The binder covers a largely hydrophobic surface on a GNAT family N-acetyltransferase, formed by helices, adjoining loops and a short stretch of strand, with lysine and arginine side chains around the rim. All structures and outcomes here come from a prediction model rather than from measurement, and real binding may differ.

Target sequence: MSDMEIRDDRAGGRLEAFAGDEVVGHIEYFVLEAPERALVPVHTIVEPEHEGKGIAGSLARELYGIAAREGVVVAPLCPYVVKWAARHPEEAPAADPELLGAAAEWLKTHPGRF

Starting design, a four-helix minibinder of 72 residues: QNMAFFVRLLDEGMADMFLKDFLSAIKSEKDREEVRRKFSEVREILKNQPRDPEGLKRKERLMREIFALLPD

The two are predicted to dock like this:
């Protein structure tokens, strides 16, 4: 039985974890289109009263699951997701360096976006 | 791996942006002080020695230590 649900707000670029109707954590991401389509997590946020419950890890795992189901890659820039992926290589295929570079460049050229 | 590449891509602008992310993920004030101290050294390397091989090695070491302080 699950007491947490994760919902993808693709238009808003947010992957949200819910406990009931309350958002208890989220990943903010953007979609990069070139050189290939990728989900780029930038921030991972867990509400202070819900820390230590594995919410950030569950969000990272779901993001990679979504990418796999859509046939796209994850190019992580969020420090938490970067560390999570290094610890879960079977679930988190590495992005090509060119893709990570493109993601970083996009972020630098859109400073108000996050 | 993407952690190593993240560290290589890190420049002064990205360092400013992601310091807040590292700090928000860390609860211990002792560890937060350690992150601030190490990140300050990384910023000095990025400002003064951005292409020096020894500076880059120190940056990589410091960033691995910072990442180790993030919760699992």

Each round mutates the best design so far and is compared with it. Only improvements are carried forward.

Q: What does F67K, in the binder's fourth helix, do?

A: Predicted binding is greatly reduced. F67 rests on the target's P79 and V82, with a backbone hydrogen bond to K83, whereas the lysine variant cannot be placed reliably. A charge is probably a poor substitute for a ring on this nonpolar patch.

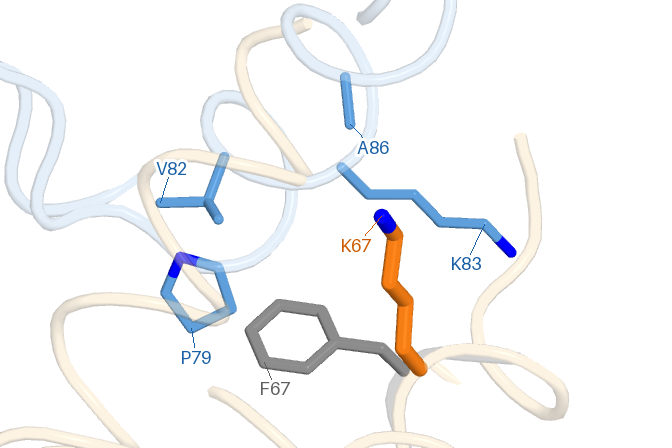
F67K overlaid on the earlier pose, with the old side chain gray, the new one orange and target P79, V82, K83 and A86 blue. Throughout, dashed lines are the polar contacts of just the one model drawn; the description keeps to bonds found in a majority of the models.

Q: What about Q1S at the N-terminus with K47R in the third helix?

A: The design is more likely to bind, by the model, and both mutations are kept. Q1 only grazes target A86, S1 makes no lasting contact, and neither residue at position 47 engages the target. The contacts do not explain the gain.

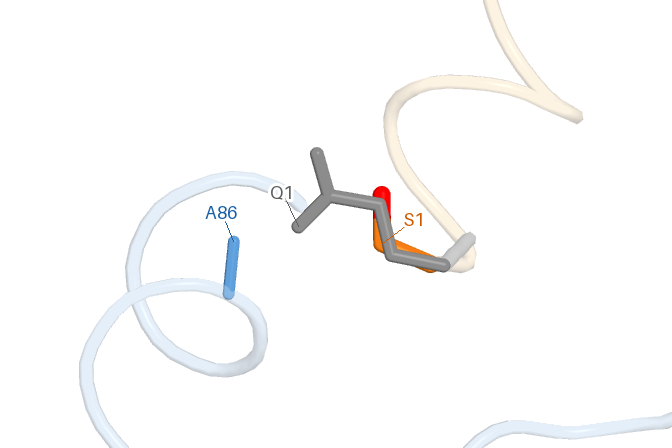
Q1S beside target A86.

Q: How do L9Y in the first helix and L70H in the C-terminal tail fare?

A: A much weaker binder is expected. Y9 gives up the leucine's contacts with target L100 and G101. H70 keeps a backbone hydrogen bond to target K83 but lies against Y80 instead of P79 and K83. Binder F18 also loses target V42. Either more polar ring could be responsible.

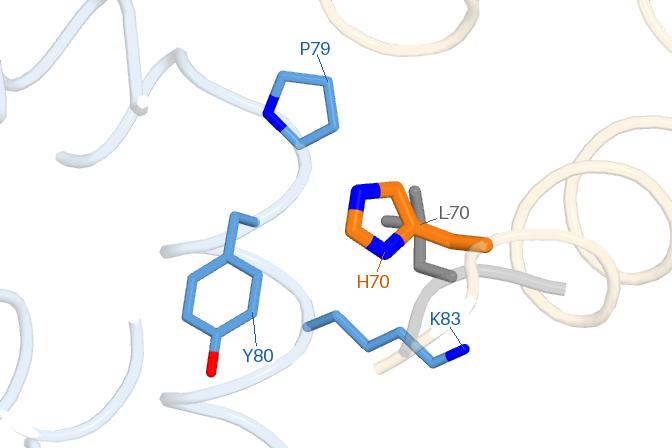
L70H with target P79, Y80 and K83.

Q: What follows from N2F in the first helix, F18M in the second and P71V in the tail?

A: The variant is far inferior by the score, and the model finds no convincing arrangement for it. Beforehand, N2 nestles among target P76, A94, A95 and L100 and hydrogen-bonds to the A95 backbone, while F18 spans target V42, L77, P79 and L107. Binder P71 hardly reaches the target, making the other two mutations the likelier causes.

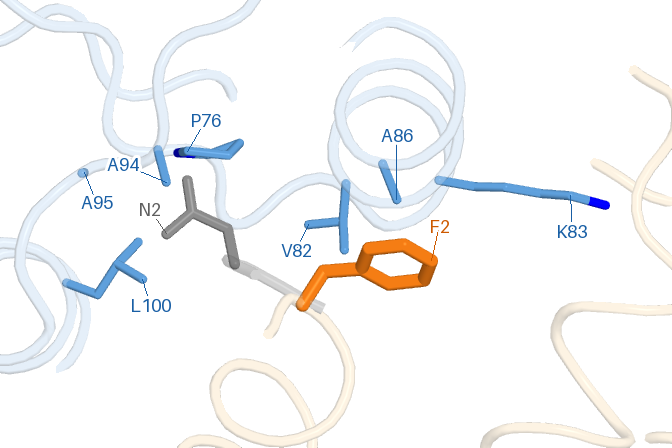
N2F overlaid on the earlier pose, near target P76, A94, A95 and L100.

Q: Does R8W, in the first helix, make a difference?

A: Yes, predicted binding is reduced. Neither side chain holds on to the target, but binder N2 loses its packing against target A95 and L100, so the effect may be indirect.

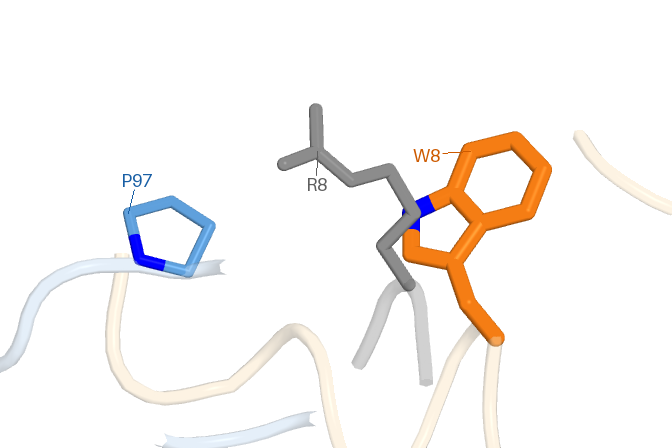
R8W near target P97.

Q: What happens with P71Y in the tail?

A: Predicted binding is essentially unchanged. The proline skims target Y80 and K83, and the tyrosine settles against Y80, while binder K27 slips off target E51. The new aromatic contact brings no net benefit, so P71 stays.

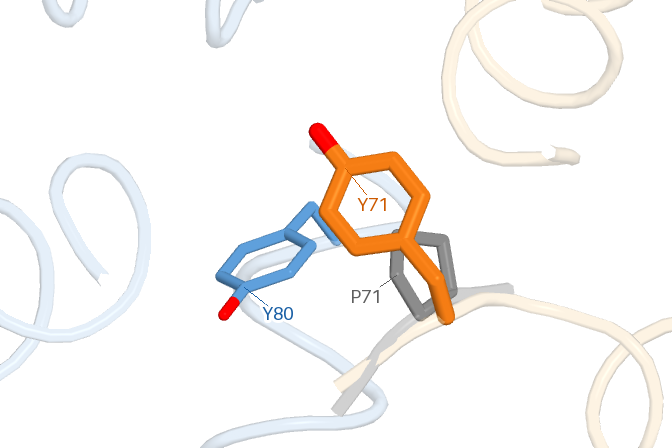
P71Y beside target Y80.

Q: And S24G, in the second helix?

A: The two designs are about level by the score. The serine only brushes target E51 and the glycine has no stable partner, so there is apparently little to lose. S24 is retained.

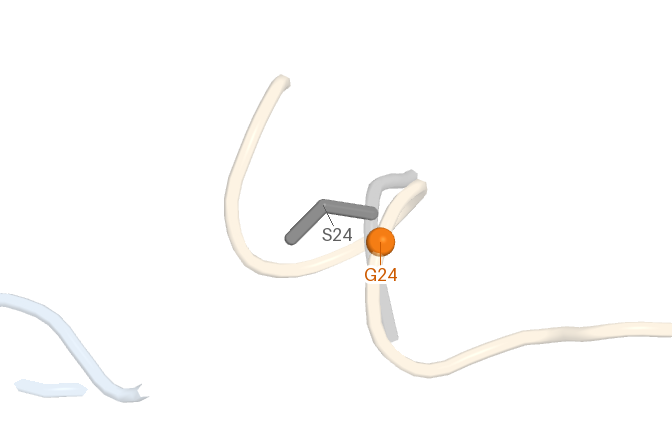
S24G, with no target residue near enough to be drawn.

Q: What does G13K, early in the second helix, do?

A: It is expected to give a stronger binder and joins the best design so far. The glycine makes no lasting contact, whereas K13 lies along target K108 and hydrogen-bonds to its backbone. Two lysines offer no charge attraction, so the benefit may come from packing or from a steadier helix once glycine is replaced.

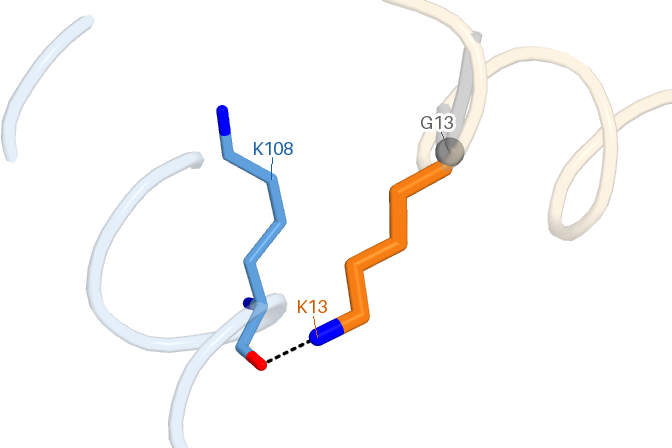
G13K beside target K108.

Q: How does N2V fare when paired with L70F?

A: This design is far less likely to bind, by the model. V2 still touches target P76 but trades A94, A95 and L100 for A85 and A86, losing the hydrogen bond to A95. F70 preserves the leucine's contacts with target P79 and K83, while binder F18 loses target L107. Suspicion falls on valine, which lacks asparagine's polar amide, although it is not tested alone.

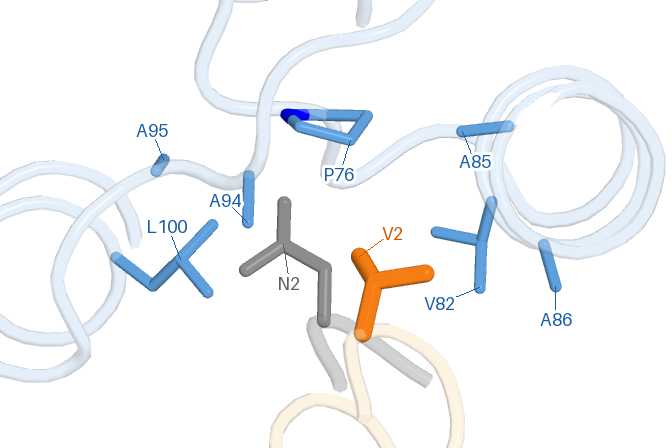
N2V among target P76, A85, A86, A94, A95 and L100.

Q: What if L70F comes with F6Y in the first helix and K27P in a loop?

A: Predicted binding is improved, and all three are carried forward. Y6 keeps the ring's contacts with target L77 and V82 and adds a hydrogen bond to the L77 backbone. The larger F70 covers target Y80 as well as P79 and K83. Its backbone bond to K83 goes, but binder P71 gains one to target R87. P27 gives up the contact with target E51. No single mutation can be credited.

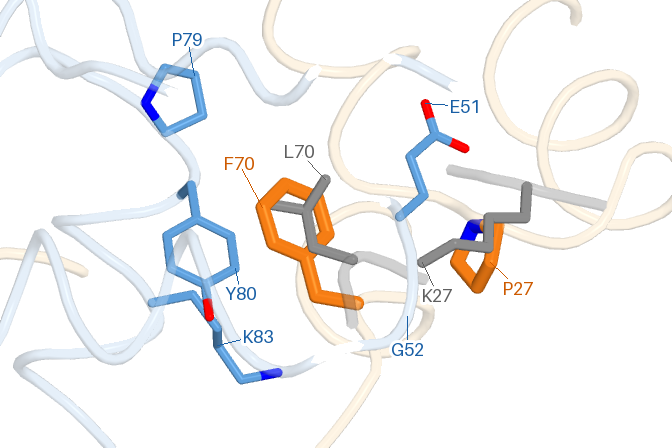
L70F and K27P with target E51, G52, P79, Y80 and K83.

Q: What comes of D11E, in the loop after the first helix, with A25R in the second helix?

A: Predicted binding is sharply reduced. E11 keeps the aspartate's charge but not its salt bridge to target K108, and binder K13 and M14 lose that lysine too. R25 reaches target Y80, which the alanine does not. The longer acid may fit the loop poorly, or the bulky arginine may shift the binder.

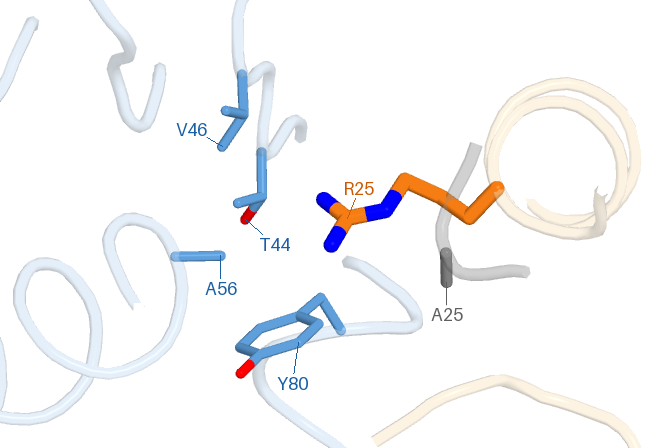
A25R with target T44, V46, A56 and Y80.

Q: How do M3I and L9A in the first helix combine with M17F in the second?

A: The design is about as likely to bind as before, by the model, and is not adopted. I3 touches target V82 and A86 just as methionine does. A9 loses target L100 and A104, while F17 extends from target L107 to V42, H43 and F114. Lost and added packing may cancel, or neither may matter much.

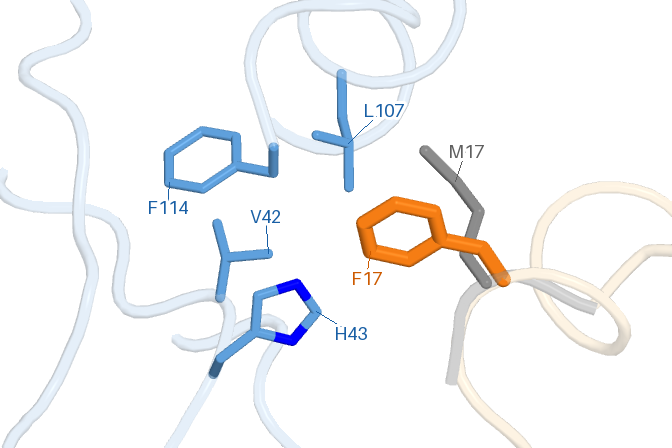
M17F with target V42, H43, L107 and F114.

Q: What does the charge reversal K13E do?

A: It leaves predicted binding about the same, and K13 stays. Glutamate leans on target K108 as lysine does, without a salt bridge. This suggests that having a side chain here matters more than its charge.

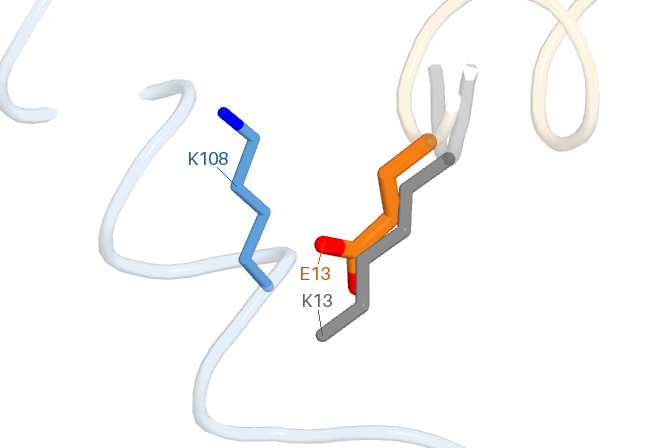
K13E beside target K108.

Q: What about A25N, in the second helix?

A: It is neither superior nor inferior by the score. N25 picks up a contact with target Y80, but binder F70 loses that same ring and binder D21 stops packing against target H43. The exchange appears even, and A25 remains.

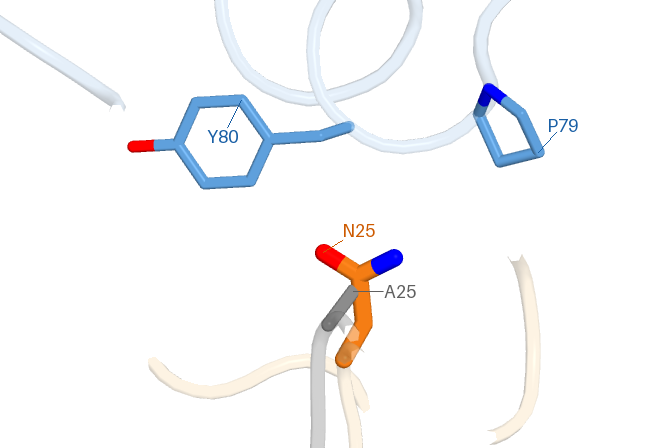
A25N near target P79 and Y80.

Q: How does M17F fare alongside S40A in the third helix?

A: A binder of similar strength is expected, so neither is kept. F17 again adds target V42, H43 and F114 to its L107 contact, while binder M14 loses target K108. Position 40 engages nothing on the target either way. Even with binder L9 intact, the wider reach of F17 shows no clear benefit.

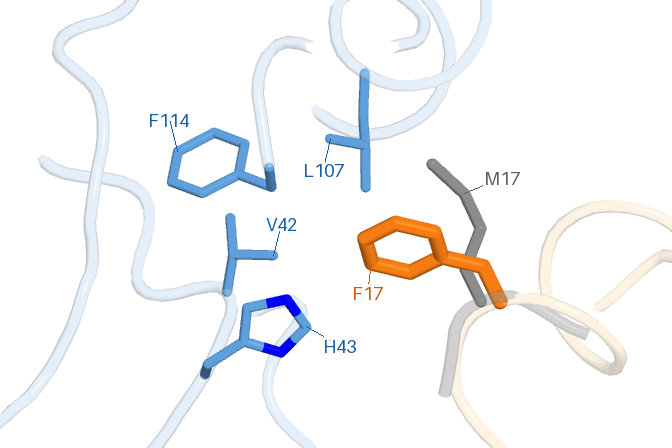
M17F amid target V42, H43, L107 and F114.

Q: What is the effect of Y6V, in the first helix?

A: Predicted binding hardly moves, and Y6 stays. Valine loses the hydrogen bond to target L77 but still sits on L77 and V82, and adds L100. Elsewhere, binder D11 loses its salt bridge while binder M17 gains target V42 and H43. Hydrophobic packing at position 6 seems sufficient without the hydroxyl.

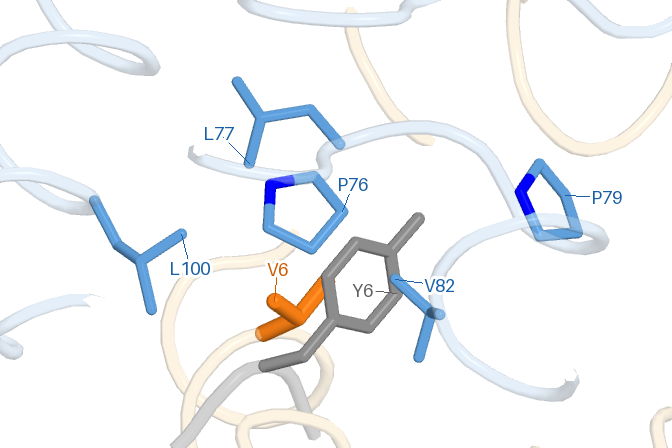
Y6V with target P76, L77, P79, V82 and L100.

Q: What happens with L9M plus F18A and F22M in the second helix?

A: The result is far inferior by the score. M9 and M22 keep their predecessors' contacts, on target L100 and A104 and on target P79 respectively. A18 retains only P79, losing target V42, L77 and L107, and binder Y6 loses its hydrogen bond. The gap left by the F18 ring is the most plausible cause.

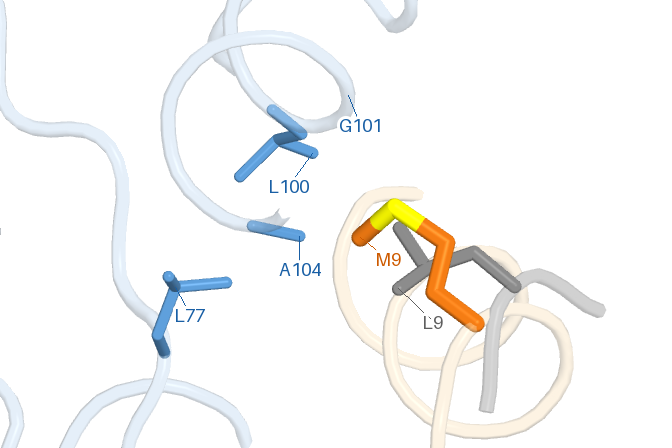
L9M with target L77, L100, G101 and A104.

Q: What do F18L and the fourth-helix mutations F67Y and A68F do together?

A: They make the design much less likely to bind, by the model. L18 merely grazes target V42, L77 and P79, where phenylalanine packs. Y67 keeps target P79 but loses V82 and K83, and F68 lacks even the alanine's light touch on K83. Leucine may be too small and the tyrosine hydroxyl unwelcome, but their effects cannot be separated.

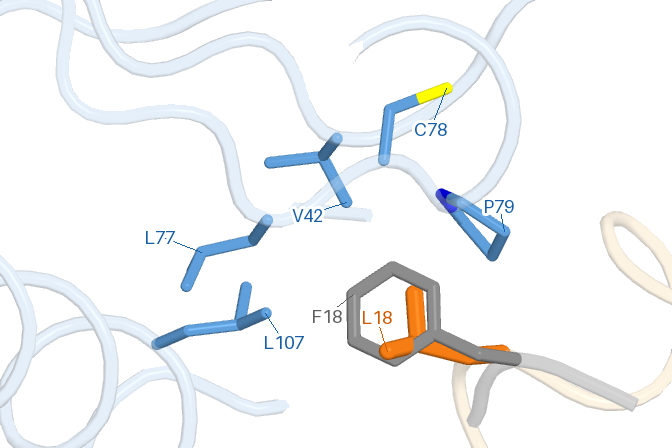
F18L with target V42, L77, C78, P79 and L107.

The best design overall comes from the tenth round and carries Q1S, F6Y, G13K, K27P, K47R and L70F. It is expected to be a much stronger binder than the starting design, and the model is confident of its interface.

Final sequence: SNMAFYVRLLDEKMADMFLKDFLSAIPSEKDREEVRRKFSEVREILRNQPRDPEGLKRKERLMREIFALFPD

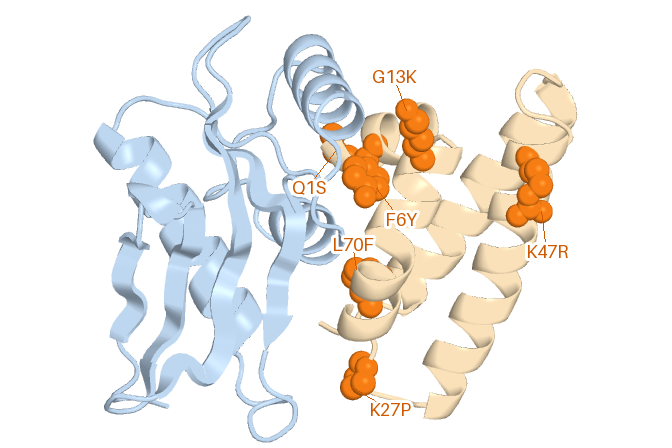
The final complex, with the target pale blue, the binder pale orange and the side chains that differ from the start as orange spheres.

The predictions favor a binder that covers the target's V42, L77, P79, V82 and L107 with hydrophobic side chains. Phenylalanines at binder positions 18 and 67 appear central: every variant replacing either fares far worse, though only F67K is tested alone. They are supported by a tyrosine or valine at position 6 and a leucine or phenylalanine at 70.

Around that core, the model favors binder N2 bonded to the backbone of target A95, and lysine or glutamate over glycine at binder position 13, beside target K108. Keeping binder D11 is prudent, although its salt bridge appears dispensable. Extra contacts from binder positions 17, 25 and 71 bring no clear predicted gain. The changes to avoid are a lysine at 67, a tryptophan at 8 and, judging from combined mutations, a smaller side chain at 18 or a hydrophobic one at 2.